The target is a DUF4224 domain-containing protein from Comamonadaceae, possibly just one domain of it: MAVASPFLTEAEIDQLTSPVKQHAAQARRLCALLGVKDLPRRPDGLPIVGRALAEERLNQVGSKRPASNAFNWSK

The starting binder was this nanobody (VHH): QVQLVESGGGLVQAGGSLRLSCAASGSTDNILFYGWYRQAPGKQRELVAAIRFLGATNYGDFVKGRFTISRGNAKNTVYLQMNSLSVEDTAVYYCAAQKLRFDASTTTYWGQGTQVTVSS

Predicted starting complex, target first:
């Protein structure tokens, strides 16, 4: 079991931005999703995203409606 | 659209173990979390365990270390390992998934549930 990187992996970035594959477009989508103005880039163009930041901001997306999606049983 | 199918439920004696599985199919990109909820007769549904996109987990207080949520290598299968089961764990167990939509809204999908019955 590998130790988690301090940055998101390419696979994680691809999943969050699917179906977008172009790194510049991925960076723009991540900025919008995470609420940041800009992201640094590797020389190959892949956005550099801190894991702690991503965890914090993605949790906020899920809680914009206070726990209601987790407890809104729609059956 | 996401379809969730639970399996692994059944009858087990107190003190025993059971492993539930949830297979997700359809458009499973951008799922922010998977969770297991349960509902016993006459009670409200309650969170058992959740696992977030980046791996963080949380558990209902009643779990007390007995259950473990995990994801399969393909990341569209979710497991609940249930150890040290007691009669109070008897319930229908539901898999849930929260998907992030392209417009940043979320949708929650639910499975049909699998019965777990713990006998003494």
């Amino acid at each position: 079991m590998a130790v988690a990187s301090p940055f998101l992996t390419e696979a994680e970035i691809d999943q969050l931005t699917s179906p977008v594959k172009q790194h510049a477009a991925q960076a723009r989508r991540l900025c919008a999703l995470l609420g940041v103005k800009d992201l640094p880039r590797r020389p190959d163009g892949l956005p550099i995203v801190g894991r702690a930041l991503a965890e914090e901001r993605l949790n906020q997306v899920g809680s914009k409606r206070p726990a209601s999606n987790a407890f809104n049983w729609s059956k | 659209q996401v379809q969730l199918v639970e399996s692994g439920g059944g009858l087990v004696q107190a003190g025993g173990s059971l492993r539930l599985s949830c297979a997700a199919s359809g458009s499973t990109d951008n799922i922010l979390f998977y969770g297991w909820y349960r509902q016993a007769p006459g009670k409200q549904r309650e969170l058992v365990a959740a696992i977030r996109f980046l791996g963080a987990t949380n558990y209902g207080d009643f779990v007390k270390g007995r259950f473990t949520i995990s994801r399969g290598n393909a990341k569209n299968t979710v497991y609940l390992q249930m150890n040290s089961l007691s009669v109070e764990d008897t319930a229908v167990y539901y898999c849930a998934a929260q998907k992030l939509r392209f417009d940043a809204s979320t949708t929650t999908y639910w499975g049909q549930g699998t019965q777990v019955t713990v006998s003494s």

The site on the target combined helical residues (including Glu12, Gln15, Leu16, Arg29, Ala32, Leu33 and several from Arg51 to Asn59) with loop residues (Leu8, Ser18 to Val20, Val61, Gly62 and the tail from Ala70 to Lys75). All structures and binding effects here were computed, not measured. Numbering runs sequentially along each chain and follows no antibody scheme.

Each trial was built on and compared with the working design, meaning the best variant so far. Initially that was the starting nanobody, which could not be placed reliably on the target.

## Trial 1: Leu54→Asn and Leu100→Trp

Two binder leucines, in CDR2 and CDR3, were replaced, neither having known contacts. The pair ranked worse. The pose remained uncertain, and the effect of the polar Asn could not be separated from that of the bulky Trp.

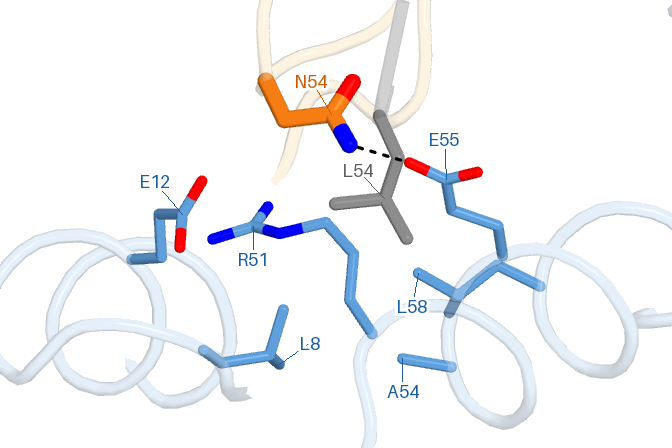
Leu54→Asn near target Leu8, Glu55 and Leu58, with the old side chain gray, the new one orange and target residues blue. Here and below, any dashes link polar atoms that lie close in one sampled model; the text goes by what most predictions agree on, which may be fewer bonds.

## Trial 2: Gln98→Ser

This shortened a polar CDR3 side chain whose partners were unknown. Computed binding was essentially unchanged, and Gln stayed. No dependable pose emerged.

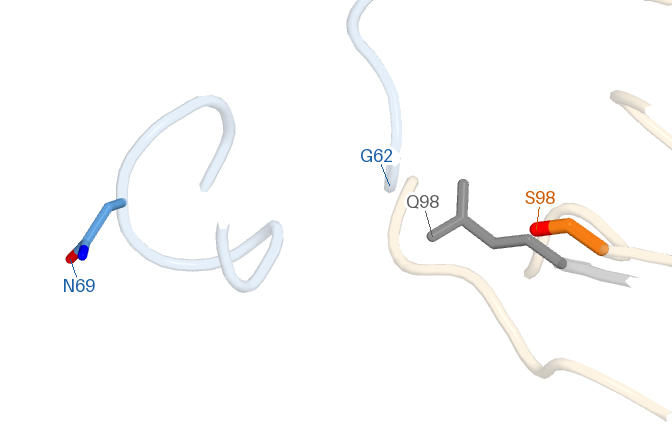
Gln98→Ser with target Gly62 and Asn69.

## Trial 3: Leu32→Arg and Phe53→His

Two hydrophobic binder residues, in CDR1 and CDR2, became more polar. The calculation disfavored the variant. Lost nonpolar surface may have been the cause, but there were no trustworthy contacts to check before or after.

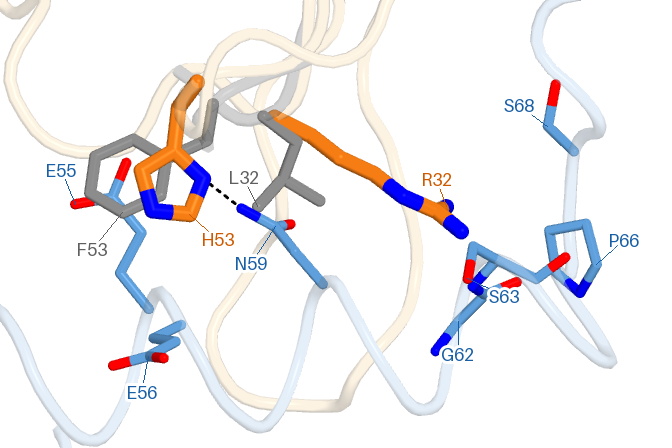
Phe53→His and Leu32→Arg, with the old binder laid onto the new pose, near target Glu55, Asn59 and Pro66.

## Trial 4: Arg52→Tyr

A flexible, positively charged CDR2 residue gave way to a neutral ring. This was predicted to impair binding. Neither version docked convincingly, leaving the reason open.

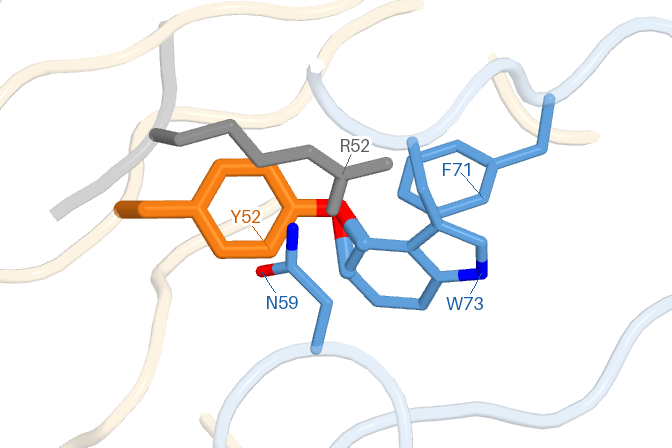
Arg52→Tyr with target Asn59, Phe71 and Trp73.

## Trial 5: Phe53→Trp

The neighboring CDR2 residue, also without assigned partners, received a larger aromatic ring. The variant was inferior by the score. Its placement was unresolved, but aromatic character alone was apparently not enough here.

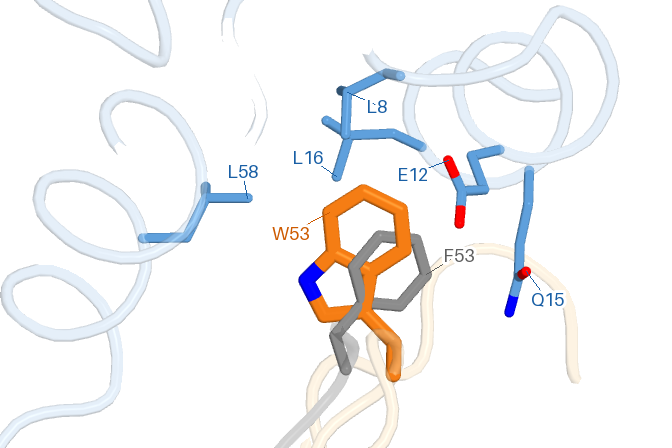
Phe53→Trp among target Glu12, Gln15 and Leu16.

## Trial 6: Asn30→Thr and Thr108→Tyr

These substitutions fell in CDR1 and CDR3, where the old contacts were undefined. The variant ranked about level with the working design and was not kept. It did yield an interpretable pose, with Thr30 against target Leu16 and Tyr108 against target Ala70, so plausible contacts need not mean a better rank.

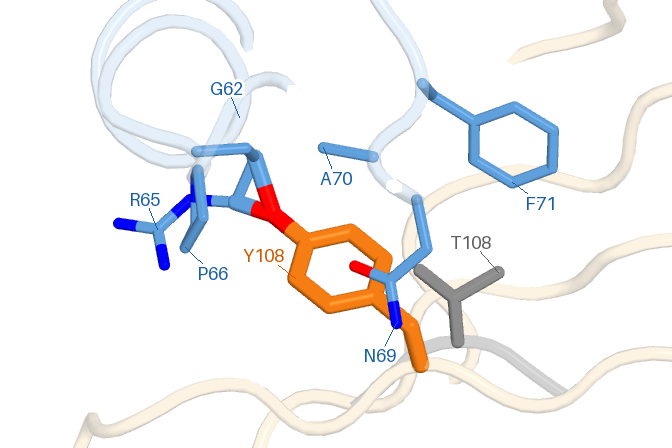
Thr108→Tyr near target Asn69, Ala70 and Phe71.

## Trial 7: Asn30→Thr and Arg101→Leu

The same CDR1 substitution was paired with removal of a CDR3 charge of unknown role. Computed binding hardly moved, and the working design stood. Thr30 only grazed target Gln15, Leu16 and Ser18. Leu101 hydrogen-bonded to target Arg29 through its backbone, an interaction that requires no particular side chain.

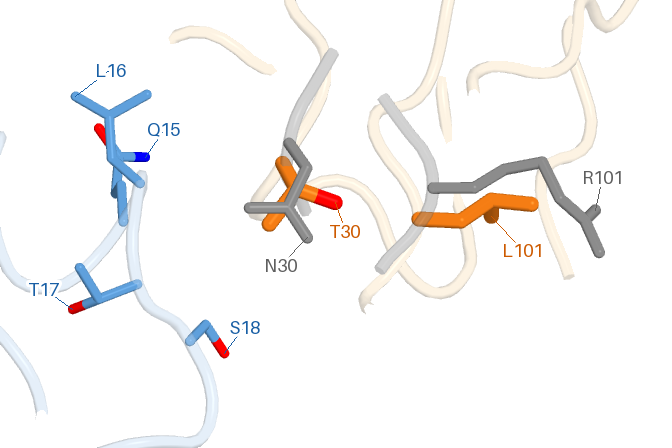
Asn30→Thr and Arg101→Leu, with target Gln15 through Ser18.

## Trial 8: Phe53→Gln and Gln98→Ser

With the working design still unplaced, a CDR2 ring became an amide and a CDR3 amide became a hydroxyl. Computed binding went down, and the pose stayed unsettled. Since Gln98→Ser alone had been neutral, losing Phe53 was the likelier cause.

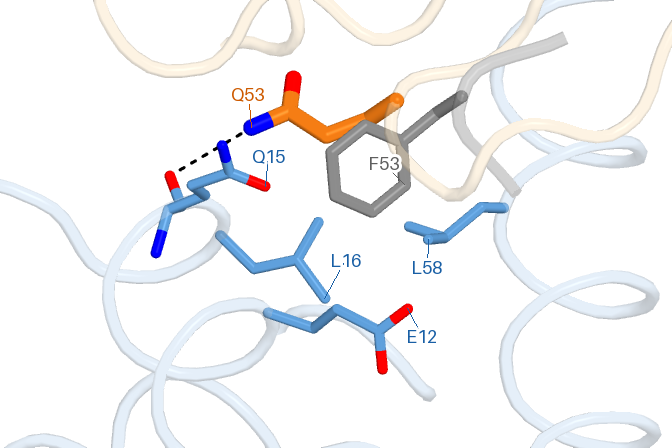
Phe53→Gln with target Glu12, Gln15, Leu16 and Leu58.

## Trial 9: Gln98→Lys and Ala104→Phe

CDR3 received a positive charge and an aromatic ring at positions with no established contacts. The variant was far superior by the score, and both substitutions entered the working design.

The complex now had a defined pose. Phe104 lay against target Arg29, Ala32 and Leu33, while Lys98 only brushed target Ala70 and Asn72. A phenyl ring can cover a nonpolar helical patch that a methyl group cannot span, which offers one explanation, but neither substitution was tested alone.

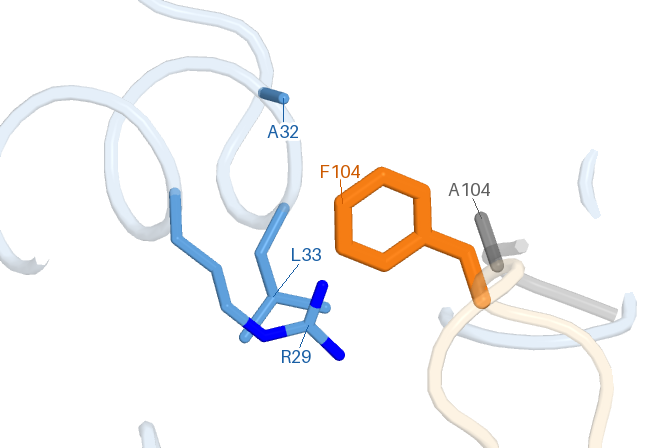
Ala104→Phe beside target Arg29, Ala32 and Leu33.

## Trial 10: Asp29→His

Asp29 in CDR1 had rested against target Ser18 and hydrogen-bonded to it. The His variant ranked worse.

His29 kept the packing but lost the bond. Binder Asn30 also traded its bonds to the backbone of target Gln15 and Leu16 for one to that of Ser18. The compact carboxylate probably both accepted a hydrogen bond and helped position its neighbor.

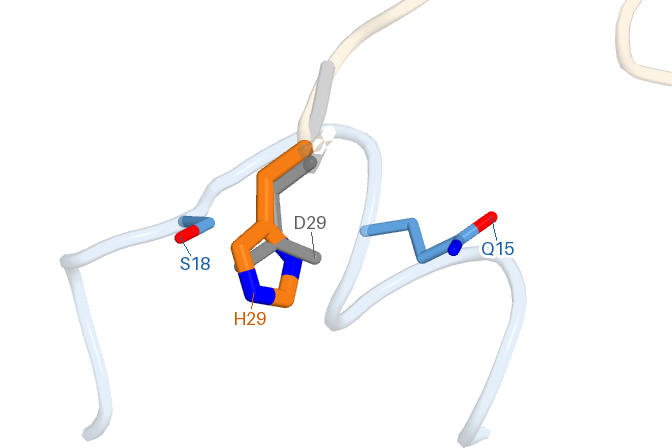
Asp29→His with target Gln15 and Ser18.

## Trial 11: Phe33→Val and Leu54→Arg

Phe33 in CDR1 had touched target Phe71 and Trp73, while Leu54 in CDR2 sat among target Leu8, Glu12, Ala54 and Glu55. The calculation strongly disfavored the double substitution.

The binder could no longer be placed reliably. Despite the nearby glutamates, Arg may have been a poor fit for a partly nonpolar site, though Val33 could also have contributed.

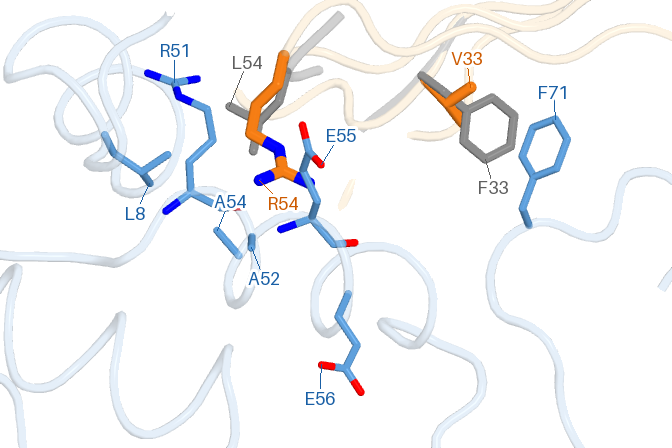
Leu54→Arg and Phe33→Val, with the variant laid onto the earlier design's pose, near target Leu8, Ala54, Glu55 and Phe71.

## Trial 12: Phe53→Asn and Ala96→Lys

Binder Phe53 had covered Glu12, Gln15 and Leu16 on a target helix, and Ala96 in CDR3 had met target Trp73. Computed binding fell sharply.

No credible pose remained. Asn would cover less of the helix, and a long, charged Lys might not fit where Ala had been. Either or both could explain the drop.

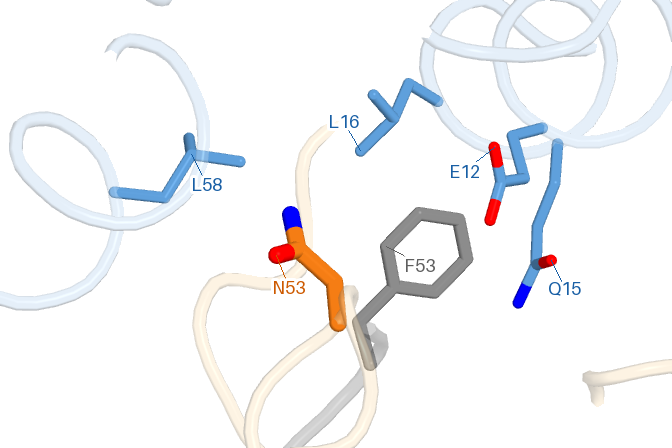
Phe53→Asn facing target Glu12, Gln15, Leu16 and Leu58.

## Trial 13: Ala56→Ser and Thr108→Tyr

Neither Ala56 in CDR2 nor Thr108 in CDR3 had made lasting contact with the target. Together the substitutions were predicted to improve binding, and both were carried forward.

Ser56 formed a hydrogen bond to target Glu55, whereas Tyr108 found no consistent partner. A small hydroxyl donor suits a carboxylate, making the new bond a reasonable explanation, although the trial did not isolate it.

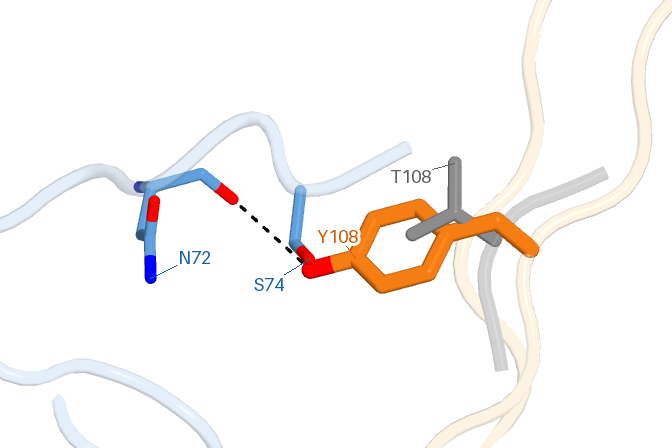
Thr108→Tyr with target Asn72 and Ser74.

## Trial 14: Leu54→Trp and Ser56→Tyr

Binder Leu54 had nestled among target Leu8, Glu12, Ala54, Glu55 and Leu58, with Ser56 bonded to that same Glu55. The variant with two large rings ranked far worse.

Trp54 kept those neighbors and hydrogen-bonded to target Glu55, while Tyr56 leaned on target Arg51. The pose shifted: binder Arg52 gained a salt bridge to target Glu55 but stopped packing against Asn59, and binder Leu32 left target Val61. The added bulk likely displaced the binder at a cost the new bonds could not repay.

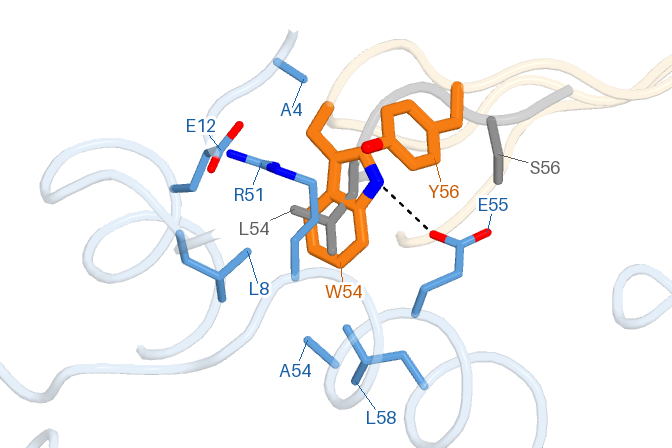
Leu54→Trp and Ser56→Tyr among target Leu8, Arg51, Glu55 and Leu58.

## Trial 15: Leu54→Lys

Binder Leu54, seated by target Leu8, Ala54 and Leu58, was now replaced alone. The variant was far inferior by the score and had no well-defined pose. This suggests that nonpolar fit mattered more here than a charge complementary to target Glu12 and Glu55.

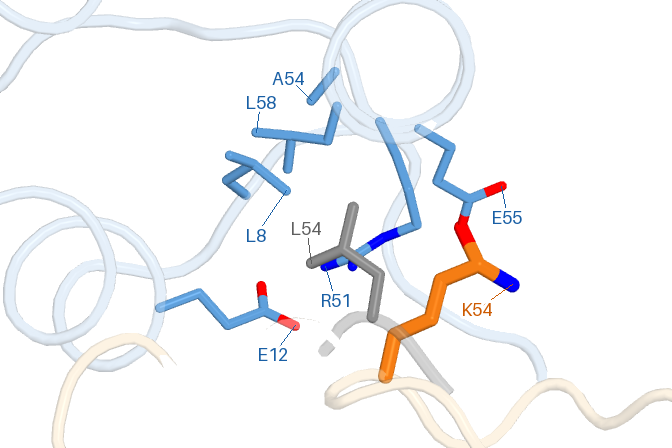
Leu54→Lys with target Leu8, Glu12, Ala54, Glu55 and Leu58.

## Trial 16: Asn58→Lys and Phe104→Arg

Asn58 in CDR2 had lightly touched target Asn69 and Phe71, and Phe104 had covered target Arg29, Ala32 and Leu33. The pair was predicted to impair binding.

Lys58 reached target Trp73, as did binder Ala50 and Arg52. Arg104 retained target Ala32 and Leu33 but lost Arg29. Repulsion between the arginines, along with loss of the ring, may have outweighed the gains, though Lys58 could share the blame.

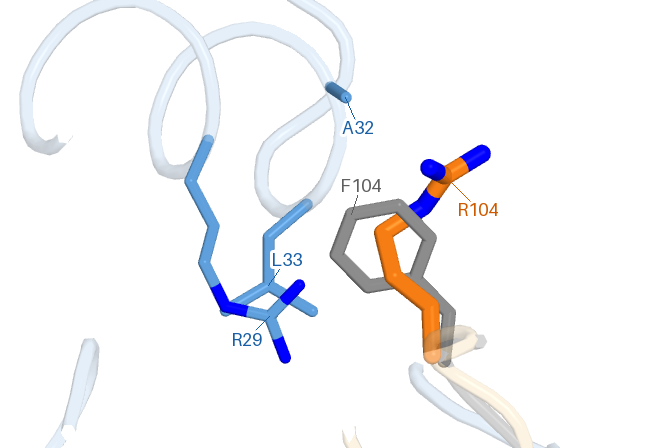
Phe104→Arg beside target Arg29, Ala32 and Leu33.

## Trial 17: Phe33→Gly

This removed a CDR1 side chain that had rested on target Phe71. The calculation favored it, and Gly33 joined the working design.

Gly33 itself made only glancing contact with target Trp73, but the pose changed. Binder Ala50 and Lys98 now pressed against that tryptophan, and binder Asn58 hydrogen-bonded to its backbone. Removing the ring probably made room for the target's tail to settle, though glycine's backbone freedom may also have helped.

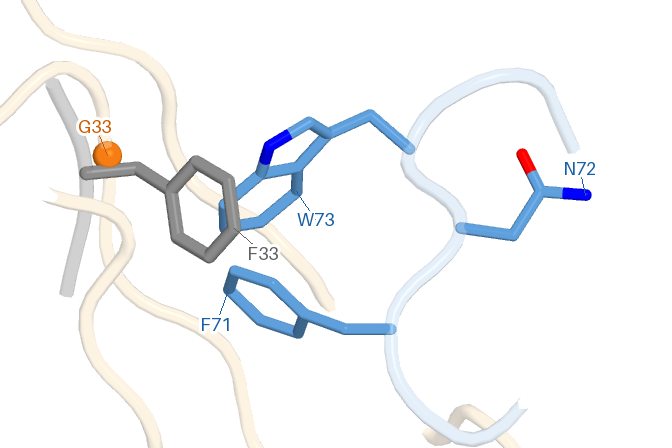
Phe33→Gly with target Phe71, Asn72 and Trp73.

## Trial 18: Arg52→Thr

Binder Arg52 had lain against target Asn59, hydrogen-bonding both to it and to the backbone of target Trp73. With Thr, computed binding dropped steeply.

Thr52 touched target Leu58 instead, as did binder Phe53. Elsewhere, binder Asn30 lost its backbone bond with target Gln15, Leu32 left target Val61, and Asn58 lost its bond to target Trp73. Arginine's reach and multiple donors seemingly tied helix and tail together, a job that would also suit the earlier Tyr poorly.

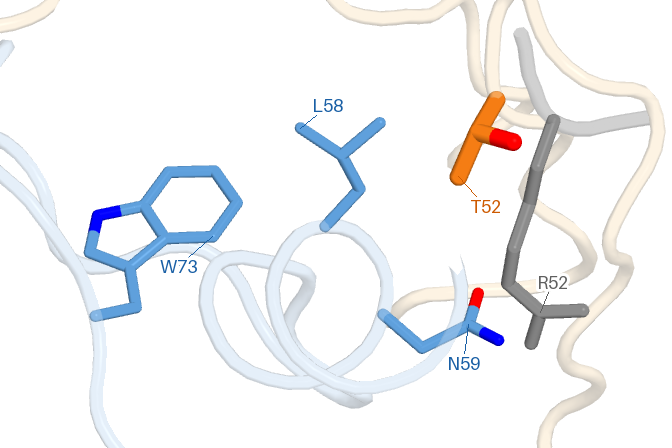
Arg52→Thr with target Leu58, Asn59 and Trp73.

## Trial 19: Arg101→Gly

Arg101 in CDR3 had bonded to target Arg29 through its own backbone. The Gly variant ranked worse.

That bond survived, although binder Asn30 lost its bond to the backbone of target Ser18. The local contacts did not explain the result, and a more flexible CDR3 is only one possibility.

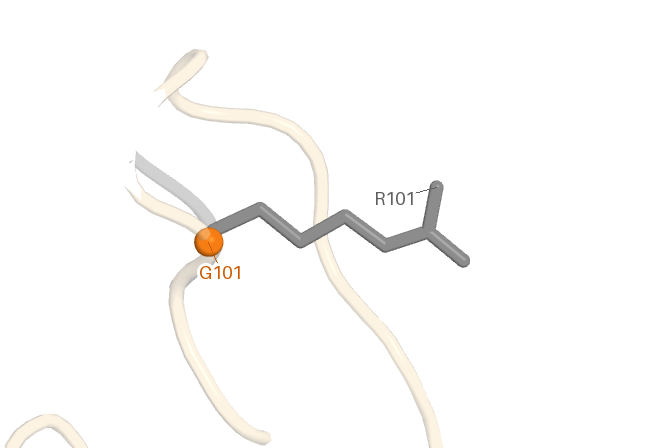
Arg101→Gly, with no target residue close enough to be drawn.

## The best design and what the target wants

The best variant came from trial 17 and carried Phe33→Gly, Ala56→Ser, Gln98→Lys, Ala104→Phe and Thr108→Tyr. It ranked far better than the start, and its interface was predicted with moderate confidence.

Its sequence was: QVQLVESGGGLVQAGGSLRLSCAASGSTDNILGYGWYRQAPGKQRELVAAIRFLGSTNYGDFVKGRFTISRGNAKNTVYLQMNSLSVEDTAVYYCAAKKLRFDFSTTYYWGQGTQVTVSS

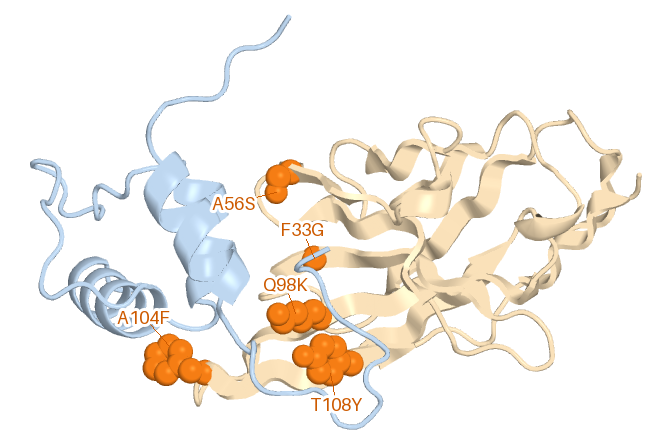
The whole final complex, with the target pale blue, the binder pale orange and side chains that differ from the start as orange spheres.

Against the target's helices, the predictions favor a CDR2 with a long hydrogen-bond donor at 52 (Arg), a phenyl ring at 53 and a medium aliphatic side chain at 54 (Leu). They also favor a small hydroxyl at binder position 56 for target Glu55, and a hydrophobic ring at 104 for target Arg29, Ala32 and Leu33, though both preferences rest on paired substitutions. Nearby in the final model, binder Leu100 met target Leu33, and the untested Phe102 covered target Pro19, Val20 and Arg29. In CDR1, the short polar Asp29 and Asn30 supplied hydrogen bonds to the target stretch from Gln15 to Ser18.

For the target's aromatic tail, the predictions favor open space at binder position 33 with packing surfaces around it. Binder Ala50 and Lys98 flanked target Trp73, while Tyr37, Ala96, Tyr108 and Trp110 surrounded target Phe71.

The calculations argue against a positive charge at binder position 54, large rings at 54 and 56 together, polar or larger replacements for Phe53, and giving up Arg52. His at 29 and Gly at 101 were disfavored too. Overall, they favor side chains sized to preserve the fit of the whole interface over ones that add a local contact at its expense.